One lysine on the toxin RelE from Chitinophaga had four residues of a designed nanobody gathered around it: a tryptophan, a serine, an aspartate and another lysine. From that design, a script made a series of mutants, each built on and compared with the parent, the best design at the time. All the structures and binding effects here were predicted by computer, not measured in a lab.

The RelE target, possibly one domain of the protein: MTKQNIPIFGARKIDAVTGRIPVRQLSINGIGQLDAFEADLKDTTYLPEYRTLLTYINFYAENGTLPPNKMKDITPGKATVKEYEFRTKHLRVYAIHGKEGKLILLCGYKNTQEKDIRKFRSLKERYFESLQ

The starting nanobody: QVQLVESGGALVQPGGSLRLSCAASGFTFSDYRSRWYRQAPGKEREWVAGMQEDGSIKSYEDSVKGRFTISRDDARNTVYLQMNSLKPEDTAVYYCNVFDIDFYWGQGTQVTVSS

Co-folded model of the target and the binder:
Amino acid sequence: MTKQNIPIFGARKIDAVTGRIPVRQLSINGIGQLDAFEADLKDTTYLPEYRTLLTYINFYAENGTLPPNKMKDITPGKATVKEYEFRTKHLRVYAIHGKEGKLILLCGYKNTQEKDIRKFRSLKERYFESLQ
Amino acid sequence: QVQLVESGGALVQPGGSLRLSCAASGFTFSDYRSRWYRQAPGKEREWVAGMQEDGSIKSYEDSVKGRFTISRDDARNTVYLQMNSLKPEDTAVYYCNVFDIDFYWGQGTQVTVSS
């Protein structure tokens, strides 16, 4: 067993999301996945688009829905856990729908979407393993 | 198996320099965004620097900008943090991380800046 391969998972609030429907971010060893993505975007042209993405997430948190071009159900056929992606022109944010609302697990880009979805699903499996 | 191993931390006087290394096995850094974090005693872990997958954009926390440089050697599958003009407030355990998963966690490397 690799001592350092067992992360501590948690859920952290998203300051910009104030709607009554819960949307939180997964934290891994104390680091929120959405917060880490925001840091990645510092000094890039994507930062304004990231702020738009946050307004979409908050709109979902207020209203329970978004148009399909802003949030899409990506759940595989017979999967028991619902999977969603929030969308802007270049950015993608992947969440599961859990007992206490949506939990954002991974953030990435449209142009790496196939790779990012594989990573998202791997992280989902690790997260659920940690709950057993 | 995937591992991240940080090294290069030391005790150094204010104004000094260190280069931290993060060697990876089991995956390739050029496929992922790379990050450095640090954690001082009694504080939350904080982001320090990041680099896009292709190395094209590097970003830094404001207090280290101009003093720290993130870089990568793809042939050695290693990410670096060059730290110059070190200050006592840089004292922390430094950790490297790849974007989408943090379960590839090393023990970190201790940097202590003290006269």

Numbering runs sequentially along each chain, without an antibody scheme. The lysine was RelE's Lys42, in an acidic stretch that also held Asp40 and Asp43. Elsewhere the site offered the basic Lys115, Lys119 and Arg126, and the hydrophobic Ile28 and Ile31.

## Mutant 1: Y32F+S59R+F103L

The nanobody's Tyr32, in CDR1, lay against RelE's Lys119. Ser59 in CDR2 touched target Lys42, and Phe103 in CDR3 met target Pro7 and Arg126. The triple mutant ranked far worse and was dropped.

No reliable pose emerged. An arginine beside RelE's Lys42 may have been repelled, but the three effects could not be separated.

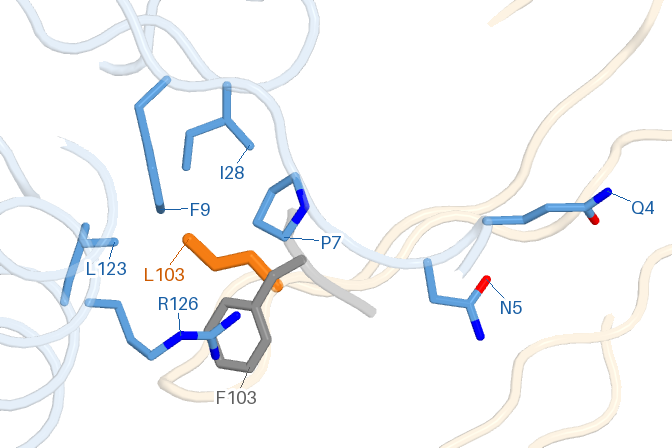
F103L near target Pro7, Ile28 and Arg126, with the old side chain in gray, the new one in orange and target residues in blue. Each close-up shows one of several predicted models, with close polar atoms joined by dashes; only those that persist from model to model count as bonds in the text.

## Mutant 2: I101G+F103Q

Both mutations fell in CDR3, where Ile101 had no consistent contact and Phe103 rested on RelE's Pro7 and Arg126. Predicted affinity increased greatly, and this became the parent.

The pose shifted. Gly101 hydrogen-bonded through its backbone to target Gln33, while Gln103 lay against target Ile28 and Ile31 and hydrogen-bonded to Gln33 and the Ile31 backbone. Some contacts went, including the salt bridge from binder Glu53 to target Lys115. Glycine's flexibility may have let the loop settle where glutamine could use its amide, though neither mutation was tested alone.

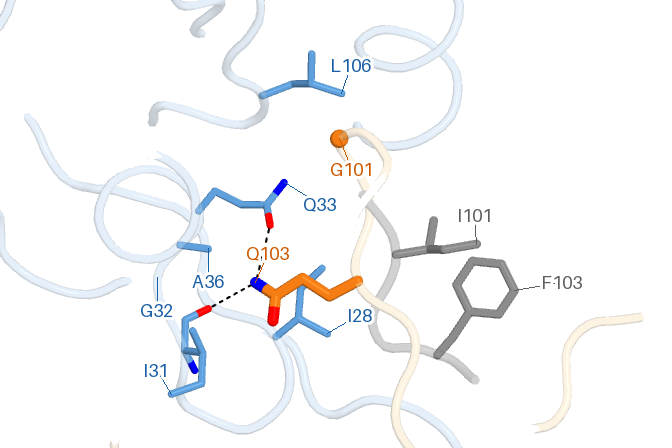
I101G+F103Q near target Ile28, Ile31 and Gln33, with the old binder laid onto the new pose.

## Mutant 3: S59G+F99R

Ser59 now hydrogen-bonded to RelE's Asp43 and Lys42 backbone, and Phe99 in CDR3 grazed target Gln33, Ala36 and Asp40. The calculation strongly disfavored the pair.

The complex could not be placed with confidence. Losing the serine hydroxyl, or fitting a long charged chain in place of the ring, could each have been responsible.

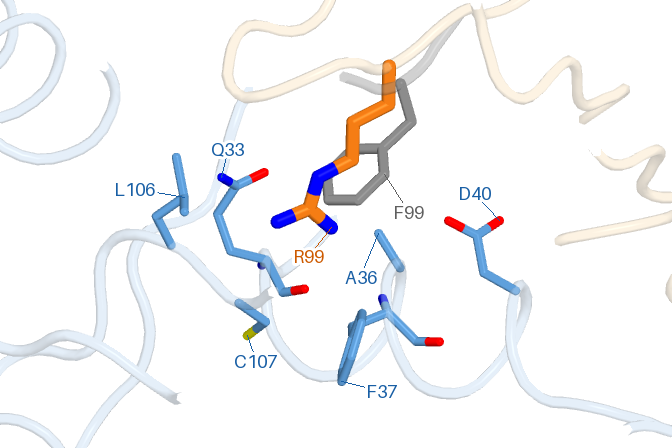
F99R near target Gln33, Ala36 and Asp40, laid onto the parent's pose.

## Mutant 4: F29V

Phe29 in CDR1 had no lasting contact with RelE. The mutant was predicted to bind better and took over as parent.

Val29 made no steady contact either, but binder Phe99 now packed against target Asp40. This position usually faces into a nanobody's fold, so the smaller side chain may have acted indirectly by reseating the loops.

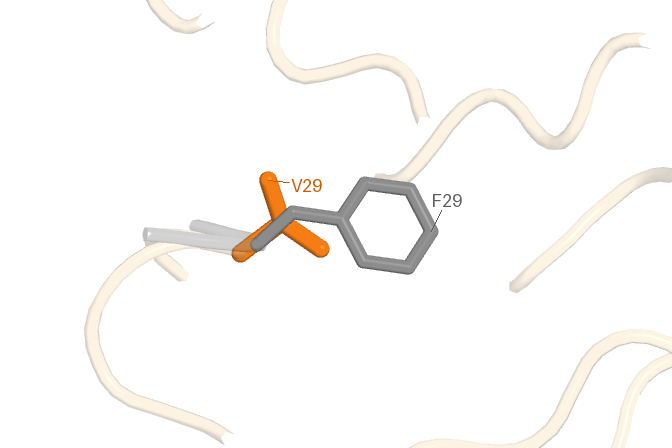
F29V, with no target residue close enough to draw.

## Mutant 5: E53S

In this parent, Glu53 in CDR2 had no regular partner on RelE. The serine version was expected to be a much weaker binder and was set aside.

Ser53 found no partner either. Binder Ser59 lost its hydrogen bond to target Asp43 and Phe99 loosened, while two framework salt bridges formed. These distant changes did not clearly explain the drop.

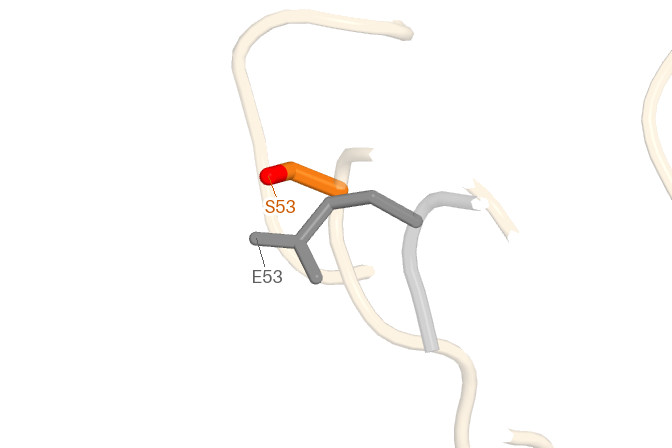
E53S, with no target residue within drawing distance.

## Mutant 6: Y32F+Q52S+Q103D

Tyr32 no longer touched RelE consistently. Gln52 in CDR2 hydrogen-bonded to the target's Asp40 backbone, and Gln103 engaged target Ile28, Ile31 and Gln33. This combination ranked better, and all three mutations were carried forward.

The pose moved again. Phe32 and Ser52 made no steady contacts, while Asp103 touched target Ile28 and hydrogen-bonded to Asn29. Binder Arg33 traded its salt bridge with target Asp40 for a hydrogen bond to the Cys107 backbone, and binder Glu53 regained target Lys115. The gain probably reflected the new fit as a whole.

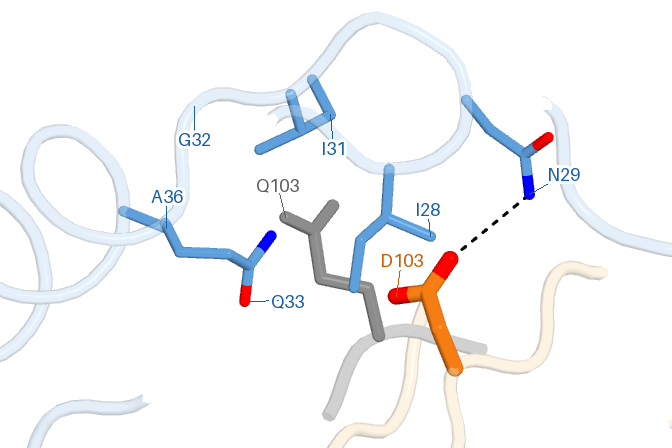
Q103D near target Ile28, Asn29, Ile31 and Gln33.

## Mutant 7: D100E+Y104I

In CDR3, Asp100 formed a salt bridge with RelE's Lys119, and Tyr104 leaned on target Gln4. Predicted affinity decreased sharply, so the parent stayed.

Glu100 kept the bridge but no longer packed against the lysine, and Ile104 only brushed Gln4. CDR1 gained contacts, while binder Glu53 lost target Lys115 and binder Ser59 and Tyr60 lost target Asp43. Keeping the charge was apparently not enough when the side-chain shapes changed.

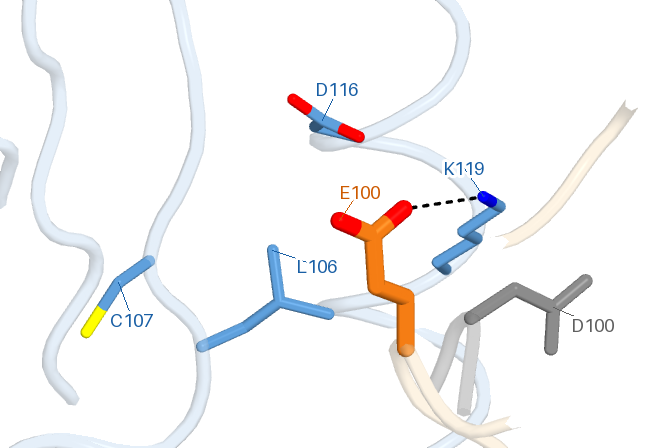
D100E near target Leu106, Asp116 and Lys119.

## Mutant 8: D102Q

Asp102 in CDR3 formed salt bridges with both Lys119 and Arg126 of RelE. Glutamine there was predicted to bind far worse and was not kept.

Gln102 merely rested against Arg126, and the binder's contacts from Glu53 to target Lys115 and from Ser59 and Tyr60 to target Asp43 disappeared. A longer, neutral side chain probably fitted poorly between the two basic residues.

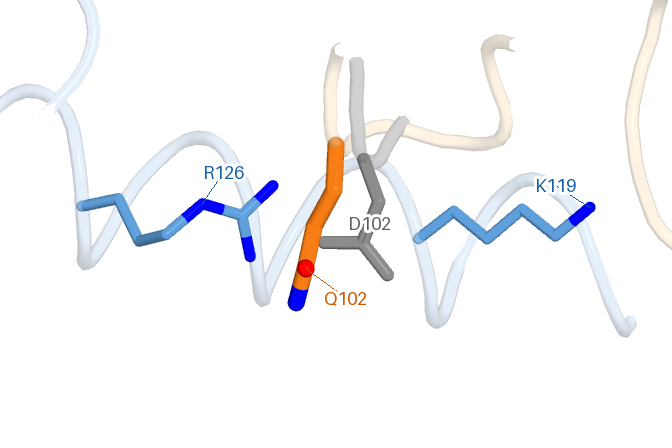
D102Q with target Lys119 and Arg126.

## Mutant 9: D102N+D103A

Asp102 bridged RelE's Lys119 and Arg126, and its neighbor Asp103 touched target Ile28 and Asn29. The mutant ranked about level with the parent, which was retained.

Asn102 hydrogen-bonded to Arg126, and Ala103 made only faint contact. Binder Glu53 and Asp100 lost their salt bridges, while Phe99 gained target Leu106. Asparagine is close to aspartate in shape, so a short polar side chain may matter more at 102 than charge, although D103A could have offset a loss.

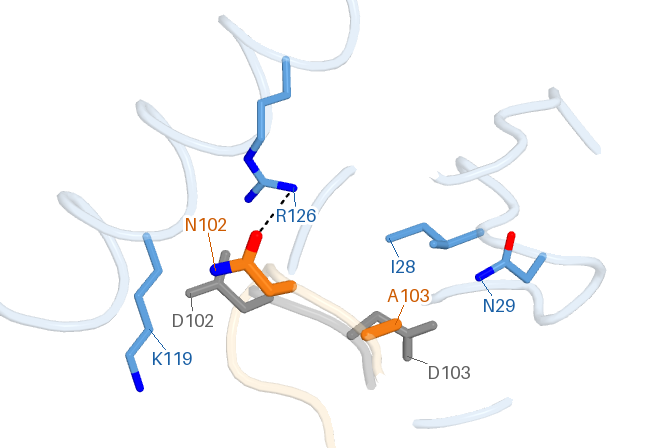
D102N+D103A near target Ile28, Asn29, Lys119 and Arg126.

## Mutant 10: G101V

In the current pose, Gly101 hydrogen-bonded through its backbone to RelE's Arg126. Valine was heavily disfavored by the calculation.

That bond vanished, leaving Val101 in glancing contact with target Ser122, Leu123 and Arg126. Binder Glu53 lost target Lys115 and ended up near the like-charged target Asp116. A branched side chain likely restricted a backbone shape that glycine adopted easily.

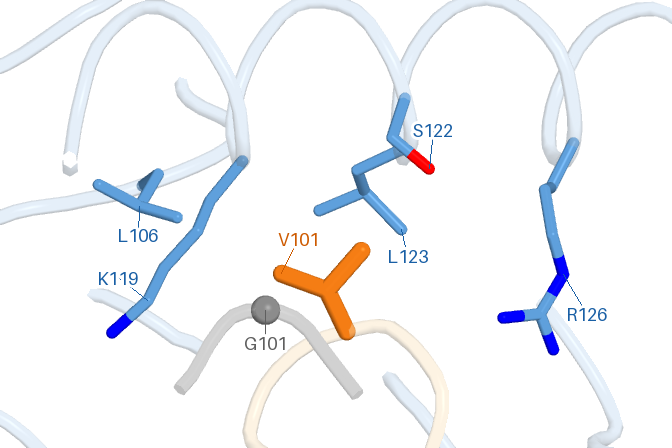
G101V near target Ser122, Leu123 and Arg126.

## Mutant 11: I57W+G101Q

Ile57 in CDR2 nestled against RelE's Thr44, Tyr46 and Tyr109, and Gly101 held target Arg126. The double mutant ranked far below the parent.

The prediction gave no dependable pose. Both mutations added bulk, and either might have crowded the interface.

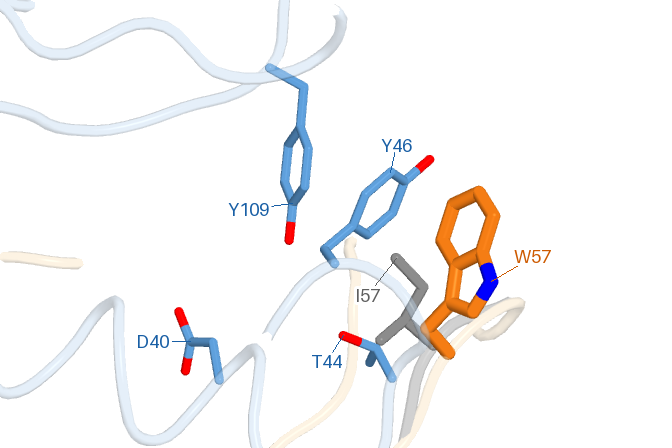
I57W near target Thr44, Tyr46 and Tyr109, laid onto the parent's pose.

## Mutant 12: F32Y+G101I

These mutations restored two starting residues, replacing Phe32, which had no steady contact, and Gly101, with its bond to RelE's Arg126. The result was expected to be a far weaker binder and was discarded.

In a shifted pose, Tyr32 touched target Lys119 and Ile101 packed against target Leu123 and Arg126. The backbone hydrogen bond was gone, as was binder Glu53's bridge to target Lys115. As with valine, a side chain at 101 seemed to disturb the wider fit.

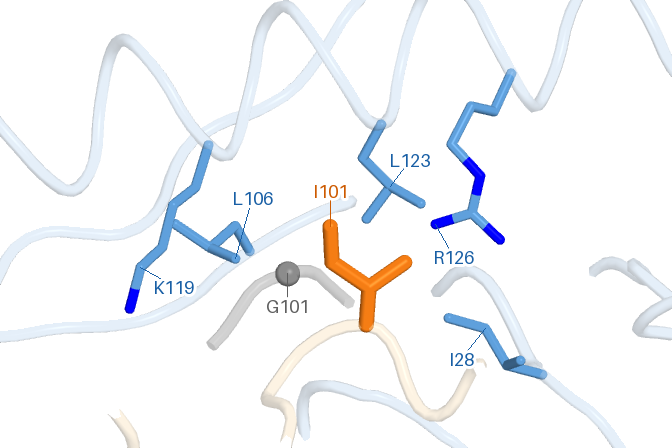
G101I near target Lys119, Leu123 and Arg126.

## Mutant 13: R35I+G101D

Arg35 in CDR1 paired with RelE's Asp40, and Gly101 bonded to target Arg126. Predicted affinity fell steeply, leaving the parent in place.

No convincing complex was found. Isoleucine could not replace the salt bridge, but giving up the glycine may have been enough by itself.

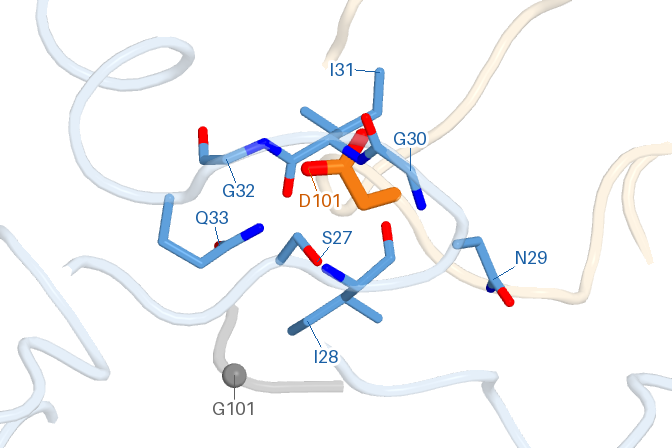
G101D near target Ile28, Asn29, Ile31 and Gln33, laid onto the parent's pose.

## Mutant 14: S59D+G101F

Ser59 hydrogen-bonded to the backbone of RelE's Ala39 and Asp40 and touched its Asp43, while Gly101 held target Arg126. The mutant ranked much worse.

Its pose was unresolved. Aspartate would bring negative charge to an acidic patch, and phenylalanine a large ring to a spot that had no side chain, so both were plausible causes.

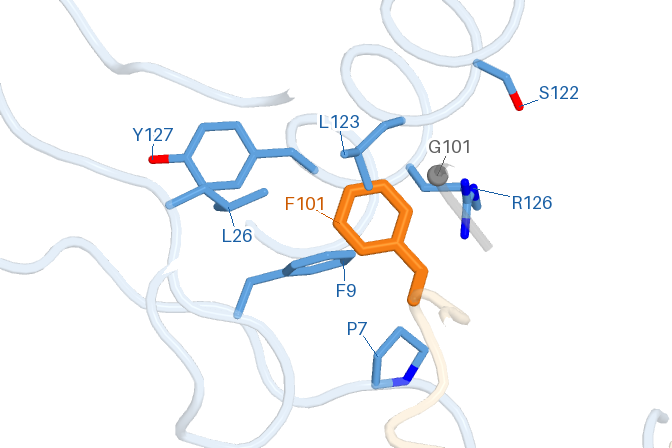
G101F near target Pro7, Phe9, Leu123 and Arg126, laid onto the parent's pose.

## Mutant 15: S59K+D102Q+D103M

Ser59 sat against RelE's Ala39, Asp40 and Asp43. Asp102 bridged target Lys119 and Arg126, and Asp103 met target Ile28 and Asn29. The trio was predicted to bind much worse and was dropped.

Again there was no trustworthy pose. D102Q had already been costly alone, so this said little about the other two mutations.

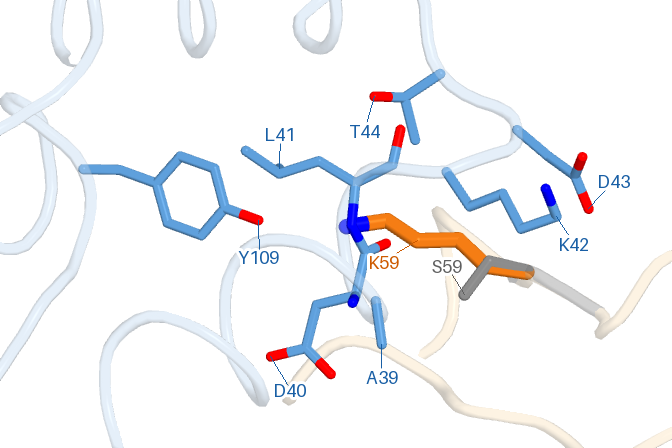
S59K near target Asp40, Lys42 and Asp43, laid onto the parent's pose.

## Mutant 16: D102Y

Tyrosine replaced the aspartate that linked RelE's Lys119 and Arg126. The calculation disfavored it by a wide margin.

Tyr102 lay against Arg126 without either salt bridge, and binder Glu53 and Asp100 lost theirs too. Like glutamine, it was probably too large to stand in for a short polar residue.

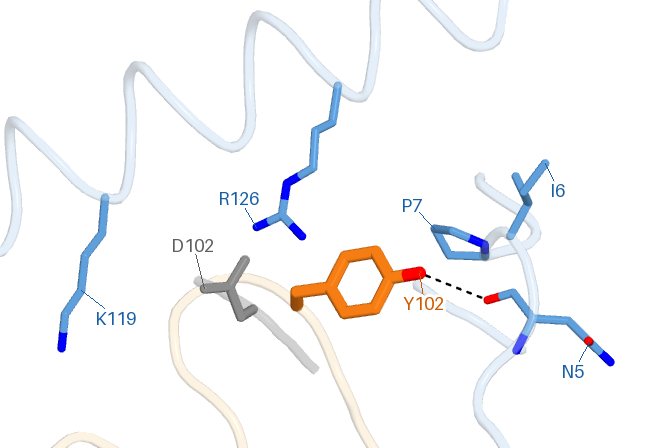
D102Y near target Pro7, Lys119 and Arg126.

## Mutant 17: K58N+G101E

Lys58 in CDR2 only skimmed RelE's Asp43, and Gly101 made its backbone bond to target Arg126. This mutant ranked far worse and was not kept.

It could not be docked reliably. Glutamate might seem a natural partner for the nearby basic residues, but losing the glycine was again the likelier problem, though K58N was never tested alone.

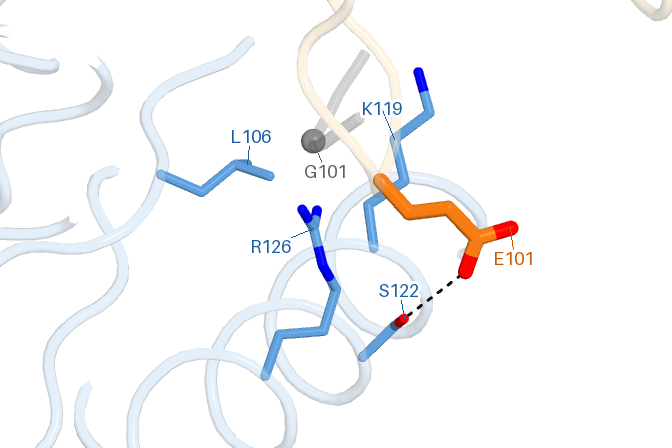
G101E near target Lys119, Ser122 and Arg126.

## What RelE wants from a binder

The best design was mutant 6, which differed from the start by F29V+Y32F+Q52S+I101G+F103D. It ranked far better than the starting nanobody, and its interface was predicted with confidence.

Its sequence: QVQLVESGGALVQPGGSLRLSCAASGFTVSDFRSRWYRQAPGKEREWVAGMSEDGSIKSYEDSVKGRFTISRDDARNTVYLQMNSLKPEDTAVYYCNVFDGDDYWGQGTQVTVSS

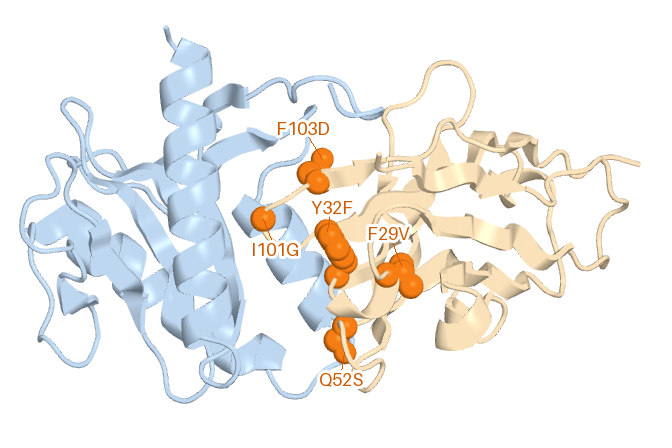
The final complex, with RelE in pale blue, the nanobody in pale orange and the side chains that differ from the start as orange spheres.

The predictions favored a compact, acidic CDR3 against RelE's Lys119 and Arg126: aspartate at 100, glycine at 101 and a short polar residue at 102. Every mutant that replaced the glycine ranked far worse, though only valine was tested alone. Position 103 appeared more tolerant, and the aromatic Tyr104 covered target Gln4.

On RelE's acidic stretch, the favored design paired Arg35 with target Asp40 and fitted the small hydroxyl of Ser59 against the target backbone. Every replacement of that serine came with a lost pose, but always alongside other mutations. Binder Glu53 met target Lys115, and framework Asp62 and Lys65 met target Lys42 and Asp43. Hydrophobic contact came from binder Ile57 on target Tyr46 and Tyr109, Trp47 on target Ala39 and Lys42, and Tyr37 and Trp105 on target Ile31.

The calculations argued against adding a side chain at 101, enlarging 102, or assuming that a residue without contacts was free to change. Neither Phe29 nor Glu53 touched RelE steadily when it was mutated, yet predicted affinity rose with F29V and fell sharply with E53S.